# Mutating a minibinder against a bacterial glyoxalase-family protein

The starting design is a 64-residue minibinder that lays its second helix across strands, loops and a helix of its target, a bacterial glyoxalase/bleomycin resistance protein/dioxygenase.

Target sequence: MPIVLDSLDHVVLTIASIDKTIAFYERVLGMTAREFKPQRYALHFGAQKINLHEVGTVVDPNVRHATAGSGDLCFLTRMPLDDVIAHLQAEGVAIVQGPVGATGARHRLRSVYIYDPDENLIEIANEV

Starting binder: NSLSLDERIAINLARIKAAKEASAAGLISDEQRAELVERIAREQSELWKEKYELEKKYGLPEDQ

A model of the two together, with the target as the first chain:
Amino acid sequence: MPIVLDSLDHVVLTIASIDKTIAFYERVLGMTAREFKPQRYALHFGAQKINLHEVGTVVDPNVRHATAGSGDLCFLTRMPLDDVIAHLQAEGVAIVQGPVGATGARHRLRSVYIYDPDENLIEIANEV
Amino acid sequence: NSLSLDERIAINLARIKAAKEASAAGLISDEQRAELVERIAREQSELWKEKYELEKKYGLPEDQ
């Protein structure tokens, strides 16, 4: 019997500075940082989280190439994209691309793209 | 004969790519790469802001 998956619970990002990453994701994306072990943090949003691994920390087992800036994530939001754009502008966050159309898992998307502090690529999208 | 917004946006994406390639080749430091990318991203954001305001006023073609 094949494995049946329900959802993606979390991913890991390798980052250069926990403090900078937390500040960015809380301020810009409205996530909540939680310390779940000494010096181990996660960014919570919706029913998911992003675990943070600071560059140079020994974590085993780990990915083959644990490098900062390798993330490419898309977040869906019901916040109208025009309001997202206004927020990003107010926070001084550069929009590298968008608004543009894209293809989501269920529907077409209307998206903007930004960089986080490690130049991970972050897509923020409305389903259309 | 000036460059269109789309042409300028495309050029800045290529400049970001070039900065990343130069850093990977050891021609500039990681700090120099990050400073270049940040500066180009700010320019890019202004171009997208201009394009977005035109879209709100007149509409834009569909993409991807």

At one end of the interface, binder Lys20 in helix 1 hydrogen-bonds to target Tyr115. From helix 2, Arg33 forms a salt bridge with target Glu119, and Val37 rests against both of these target residues. In the middle, binder Gln44, Ser45 and Trp48 follow the target segment from Ala94 to Val100. Farther along, binder Tyr52 meets target Asp82, Ile85 and Pro99, and Asp63 in the binder's tail lies against target Val100.

All structures and outcomes here are computed rather than measured, so every effect on binding is a prediction.

## The Tyr115–Glu119 patch and the central loop

Candidate 1 carries Val37Asn, replacing the helix 2 valine that sits against target Tyr115 and Glu119. Against the parent, meaning the best design so far, the prediction is a large advantage to the parent. The variant has no reliably modeled placement on the target, so its contacts cannot be read. Asparagine is close to valine in size, which suggests that the trouble is a polar amide in a place suited to nonpolar packing.

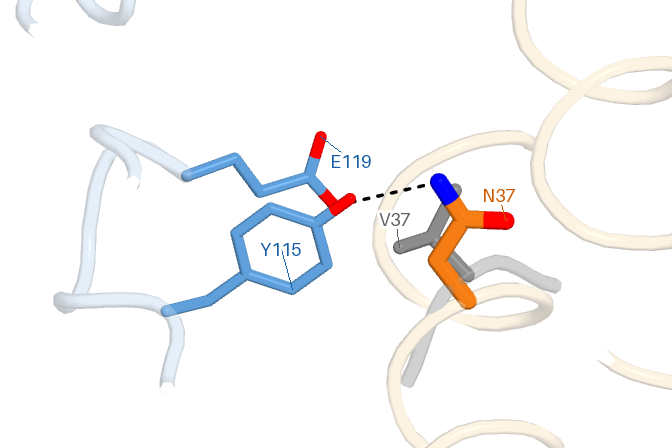
Val37Asn beside target Tyr115 and Glu119, with the old side chain in gray, the new one in orange and target residues in blue. In every panel, a dashed line is a polar contact in that particular model; the discussion ignores those that don't recur across predictions.

Candidate 2 is Ser45Ala. This helix 2 serine touches target Ala94 and Ile95, and hydrogen-bonds to the Ile95 backbone through both its own backbone and its hydroxyl. The variant will presumably bind far more weakly than the parent. No dependable bound arrangement emerges. Alanine differs only in lacking the hydroxyl, so that group probably helps fix the helix against the target loop.

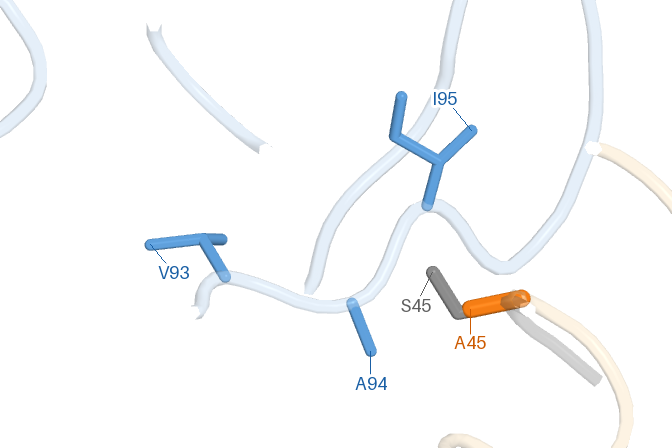
Ser45Ala with target Val93, Ala94 and Ile95.

Candidate 3, Lys20Arg, changes the helix 1 lysine that hydrogen-bonds to target Tyr115. The predicted interaction benefits, and this candidate becomes the parent. Arg20 keeps the hydrogen bond and adds a salt bridge to target Glu119, although binder Tyr52 loses its packing against target Asp82 in this model. Arginine's longer reach and broad guanidinium group likely let it serve both partners at once.

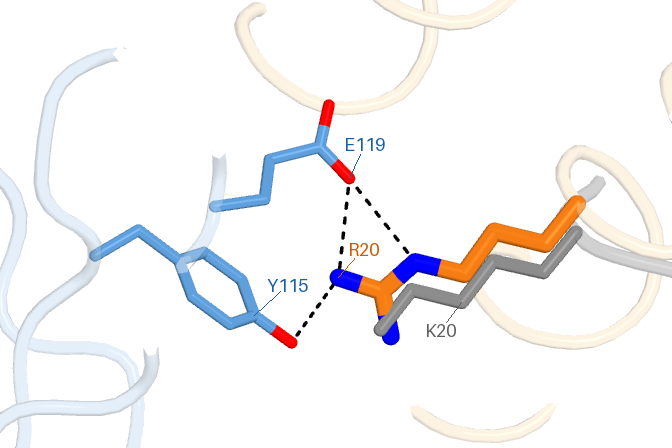
Lys20Arg with target Tyr115 and Glu119.

Candidate 4 introduces Gln44Asp in helix 2, where glutamine lies against target Val96. The binding outlook is likely very negative, and the parent stays. The model cannot place this variant with any certainty. Aspartate is shorter and charged, so it may lose the glutamine's fit while bringing a poorly solvated carboxylate close to a nonpolar side chain.

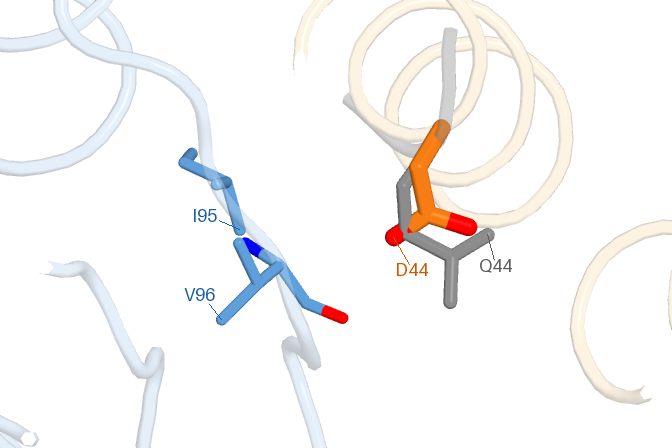
Gln44Asp with target Ile95 and Val96, the variant laid onto the parent's pose.

## The target helix and the binder's tail

Candidate 5 is Lys49Ile, at a helix 2 position where lysine only grazes Gln89 in the target helix. Computationally, it binds favorably compared with the parent, and Ile49 is carried forward alongside Arg20. The isoleucine now packs against Gln89. A branched, less flexible hydrocarbon probably offers a steadier surface than lysine does, and even a polar partner such as glutamine has methylene groups to lean on.

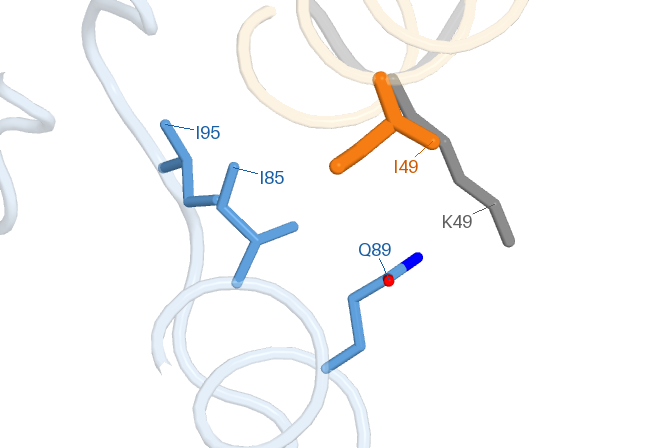
Lys49Ile with target Ile85, Gln89 and Ile95.

Candidate 6 puts Asp63Gly in the tail. Although Asp63 touches target Val100 in the starting model, it has no persistent contact in the current parent. The predicted result is a tie, so the parent is retained. Glycine finds no steady partner either, suggesting that the aspartate contributes little.

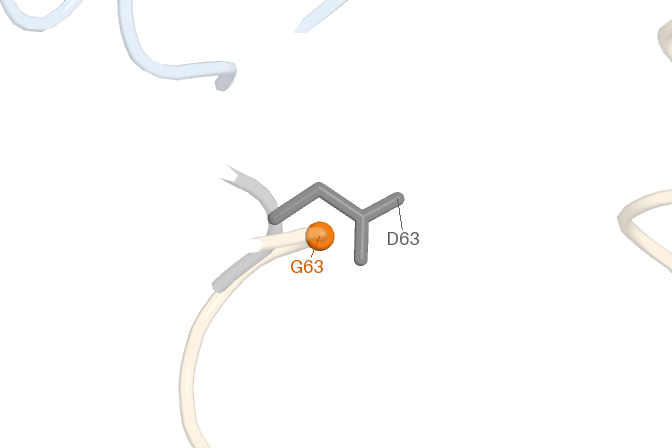
Asp63Gly, with no target residue near enough to draw.

Candidate 7, Glu62Leu, alters the neighboring tail residue, which brushes target Pro99 and Arg110. It will presumably bind on par with the parent and is not kept. Leucine makes no lasting contact with the target. The glutamate's approach to Arg110 is apparently too slight to matter, despite their opposite charges.

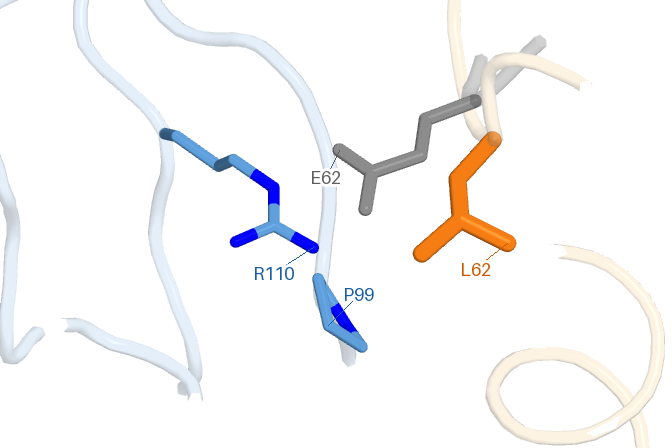
Glu62Leu with target Pro99 and Arg110.

## The two ends of the helical interface

Candidate 8 is Val37Leu, again replacing the valine that contacts target Tyr115 and Glu119. The modeled interaction suffers, and valine stays. Leu37 still lies against Glu119 but no longer packs against Tyr115. Hydrophobicity alone therefore seems insufficient: valine branches close to the backbone and may fill this space in a way that the longer leucine cannot.

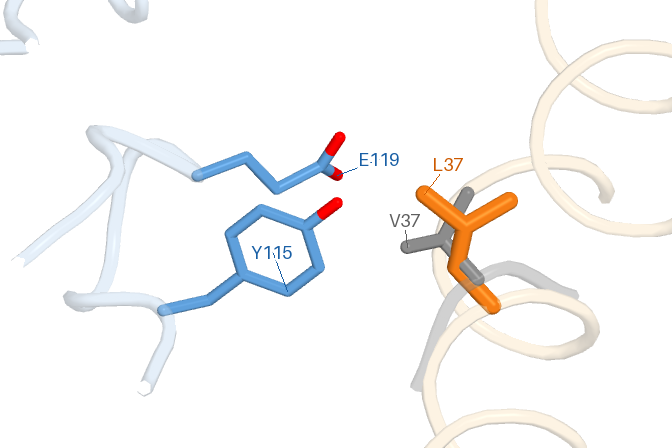
Val37Leu with target Tyr115 and Glu119.

Candidate 9 carries Tyr52Ile in helix 2. In the parent, this tyrosine hydrogen-bonds to target Asp82 and packs against Asp82, Ile85 and Pro99. The outlook for binding is likely negative, so the mutation is dropped. Isoleucine retains only the Pro99 contact. Elsewhere, binder Gln44 gains a hydrogen bond to the target Val96 backbone and binder Trp48 gains packing against Pro99, apparently without making up the loss. The ring's reach and its hydroxyl may both matter, but this mutation removes them together.

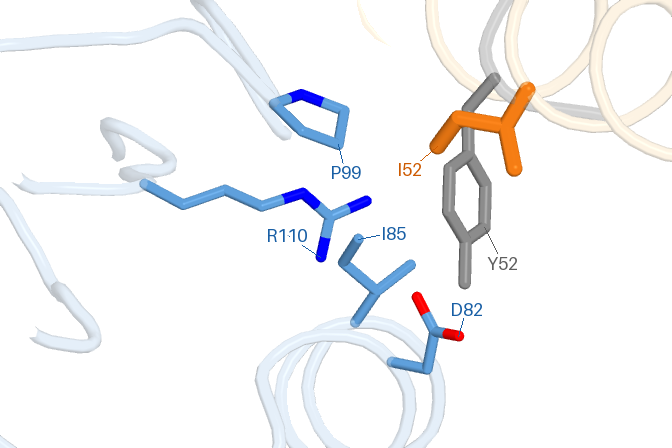
Tyr52Ile with target Asp82, Ile85, Pro99 and Arg110.

Candidate 10, Ile16Trp, changes a helix 1 residue in marginal contact with target Tyr115. Computationally, it binds far less favorably than the parent. Tryptophan reaches target Val96 and Tyr115, binder Arg20 adds packing against target Glu119, and binder Lys56 forms a salt bridge with target Asp82. However, binder Val37 loses its packing against Tyr115 and Glu119, and the backbone-to-backbone hydrogen bond between binder Ser45 and target Ile95 disappears. The bulky indole plausibly shifts helix 2 out of its seat, trading important contacts for less useful ones.

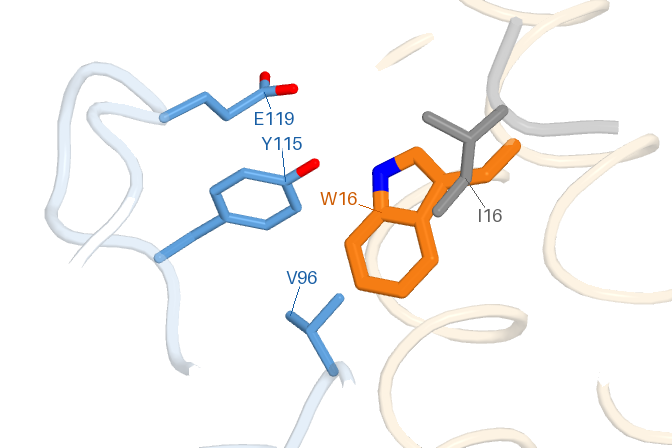
Ile16Trp with target Val96, Tyr115 and Glu119.

Candidate 11 makes the mutation Val37Lys, at the valine nestled against target Tyr115 and Glu119. The predicted advantage goes to the parent by a wide margin. No trustworthy pose is obtained. Lysine could in principle pair with Glu119, but taken with the asparagine and leucine results, this suggests that a compact nonpolar fit matters more here than complementary charge.

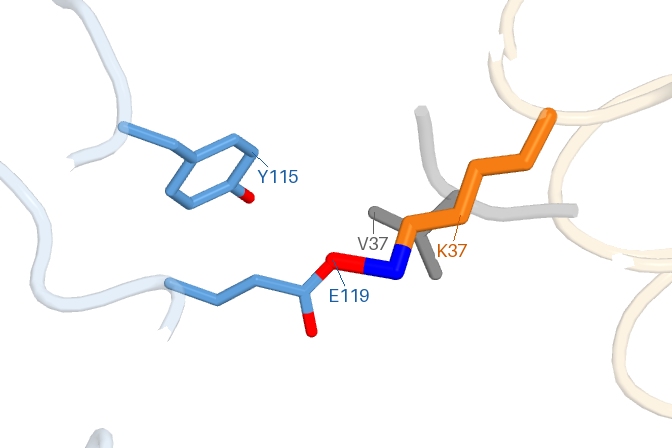
Val37Lys with target Tyr115 and Glu119.

Candidate 12 is Ala34Arg, about a turn earlier in helix 2, where alanine just reaches target Glu119. Its binding is expected to match the parent's, and alanine is retained. Arginine also makes only glancing contact with Glu119. Unlike Arg20, it forms no salt bridge, probably because this position does not aim it suitably at the carboxylate.

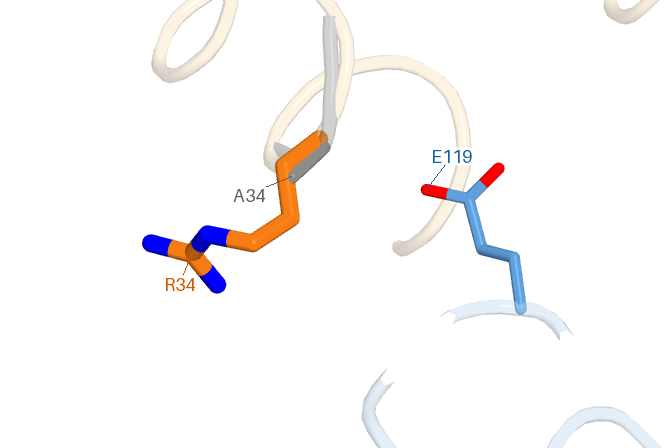
Ala34Arg with target Glu119.

## The binder's C-terminus and the Gln89 contact

Candidate 13, Gln64Tyr, replaces the binder's terminal residue, which skims target Val100, Gly101 and Arg108. The predicted interaction is essentially unaffected, and the parent stands. Tyrosine holds no steady contact. A chain end may simply be too mobile to keep an aromatic ring against the surface.

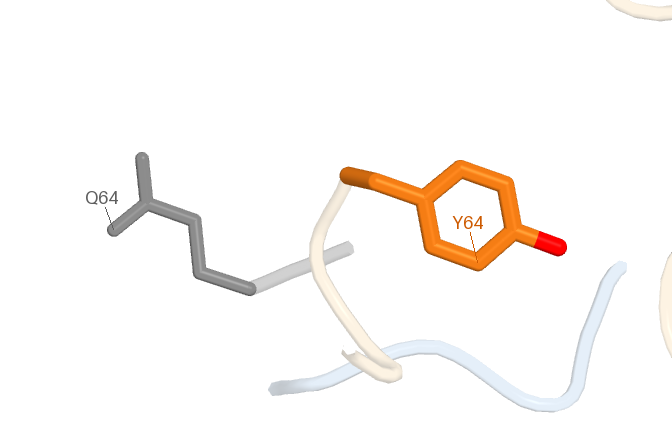
Gln64Tyr, with the parent laid onto the new pose and no target residue near enough to draw.

Candidate 14 carries Ile49Ala, changing the isoleucine that rests on target Gln89. The binding outlook is likely negative, so Ile49 stays. Alanine makes only faint contact with Gln89, as the original lysine does. This suggests that the benefit of Lys49Ile comes from added packing rather than charge removal alone, since alanine is also uncharged.

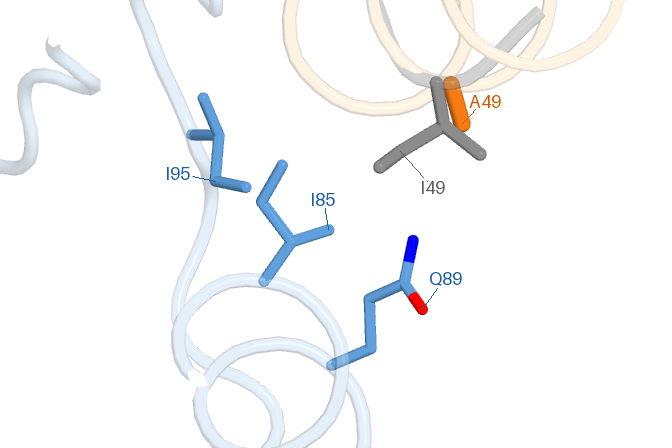
Ile49Ala with target Ile85, Gln89 and Ile95.

Candidate 15 is Gln64Leu, at the terminal glutamine lying loosely beside target Val100, Gly101 and Arg108. Its computed binding is comparable to the parent's, and it is not adopted. Like tyrosine, leucine settles on no target residue, so extra hydrophobic surface here seems to go unused.

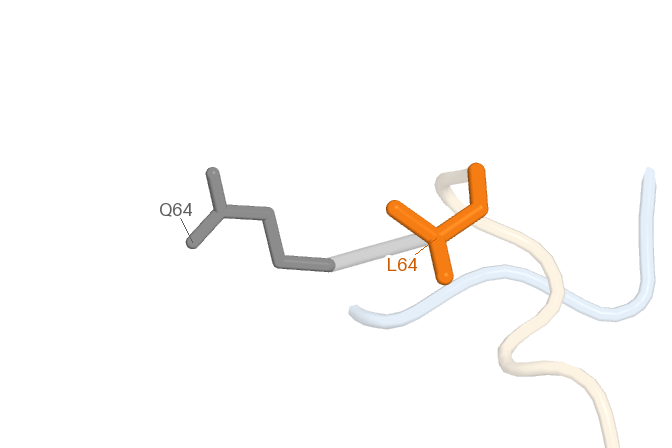
Gln64Leu, with the parent superimposed on the new pose and no target residue within drawing range.

Candidate 16, Asp63Asn, changes the tail aspartate that lacks a stable partner in the parent. The prediction is a tie, and the parent is unchanged. Asparagine lightly brushes target Gly101. Together with the glycine result, this implies that the negative charge at position 63 matters little.

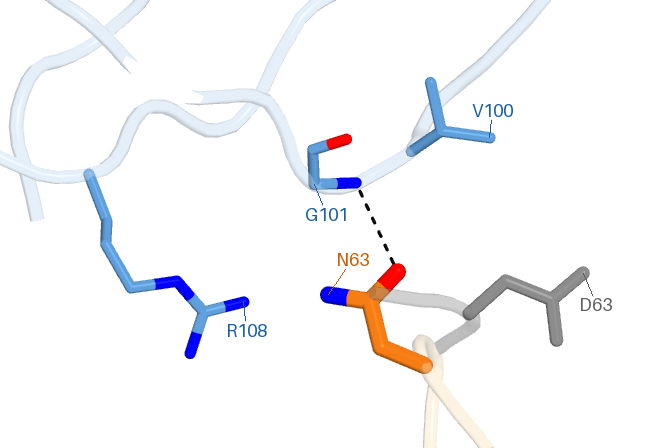
Asp63Asn with target Val100, Gly101 and Arg108.

## Around target Val96 and Tyr115

Candidate 17 introduces Gln44Phe at the glutamine that leans on target Val96. The variant will presumably bind much more weakly than the parent and is set aside. Phenylalanine still packs against Val96, so the contacts do not explain the drop. Since aspartate also fares badly, the position may depend on glutamine's particular combination of length, flexibility and neutral polarity.

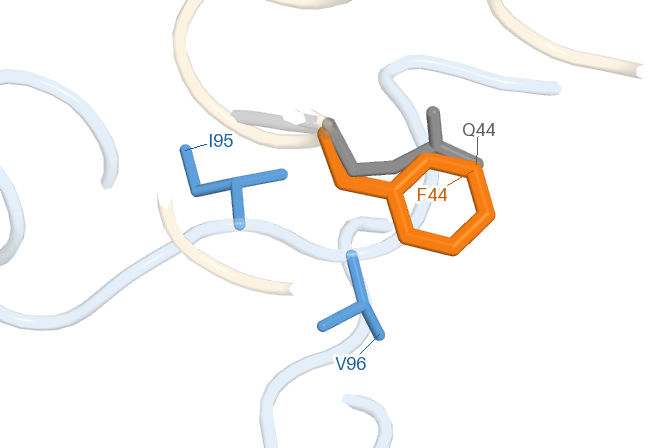
Gln44Phe with target Ile95 and Val96.

Candidate 18 is Ile16Val, at the helix 1 isoleucine that grazes target Tyr115. The modeled interaction is about the same, and isoleucine is kept. Valine makes similarly slight contact with Tyr115. The position appears to tolerate a small trim, though not the bulk of tryptophan.

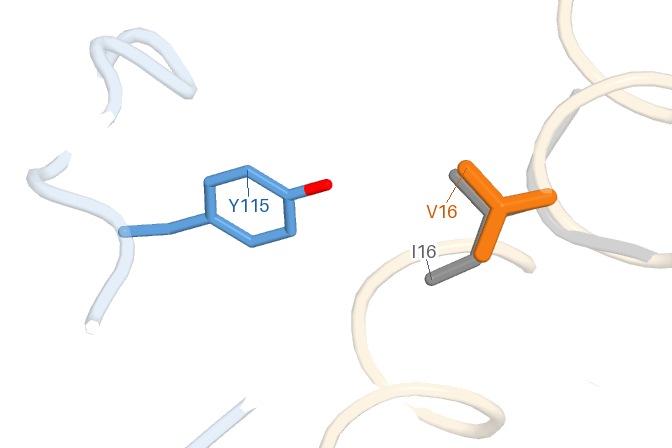
Ile16Val with target Tyr115.

## The whole interface

The best design overall is candidate 5, which combines Lys20Arg and Lys49Ile and is predicted to bind far better than the starting design.

Final binder: NSLSLDERIAINLARIKAAREASAAGLISDEQRAELVERIAREQSELWIEKYELEKKYGLPEDQ

Its interface is modeled with confidence. The original helical contacts remain, joined by the salt bridge from binder Arg20 to target Glu119 and the packing of binder Ile49 against target Gln89. Binder Arg42, though never mutated, also hydrogen-bonds to the target Gly92 backbone.

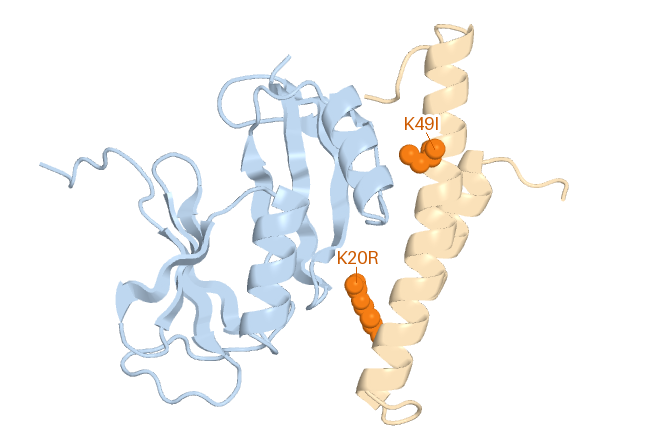
The final complex, with the target in pale blue, the binder in pale orange and the side chains that differ from the start as orange spheres.

The predictions favor a helix seated closely along the target's Ala94–Val100 segment. On the binder, that means a small hydroxyl-bearing serine at 45 to bond with the target Ile95 backbone, and glutamine at 44 against target Val96. Binder Trp48 bonds to the Val96 backbone and covers target Gln97, Gly98 and Val100, although no mutation tests its importance.

At target Tyr115 and Glu119, the models prefer arginine at binder position 20 and compact, nonpolar valine at 37, accompanied by the untested Arg33 salt bridge. Toward the target helix, they favor a hydrophobic side chain at 49 large enough to pack against Gln89, and tyrosine at 52 to span Asp82, Ile85 and Pro99.

The predictions argue against polar or longer residues at binder position 37, aspartate or phenylalanine at 44, loss of the hydroxyl at 45, smaller side chains at 49 or 52, and tryptophan-sized bulk at 16. The mutations tried at position 34 and in the tail at 62–64 bring no predicted gain. New contacts appear to help when they leave the seating of helix 2 intact.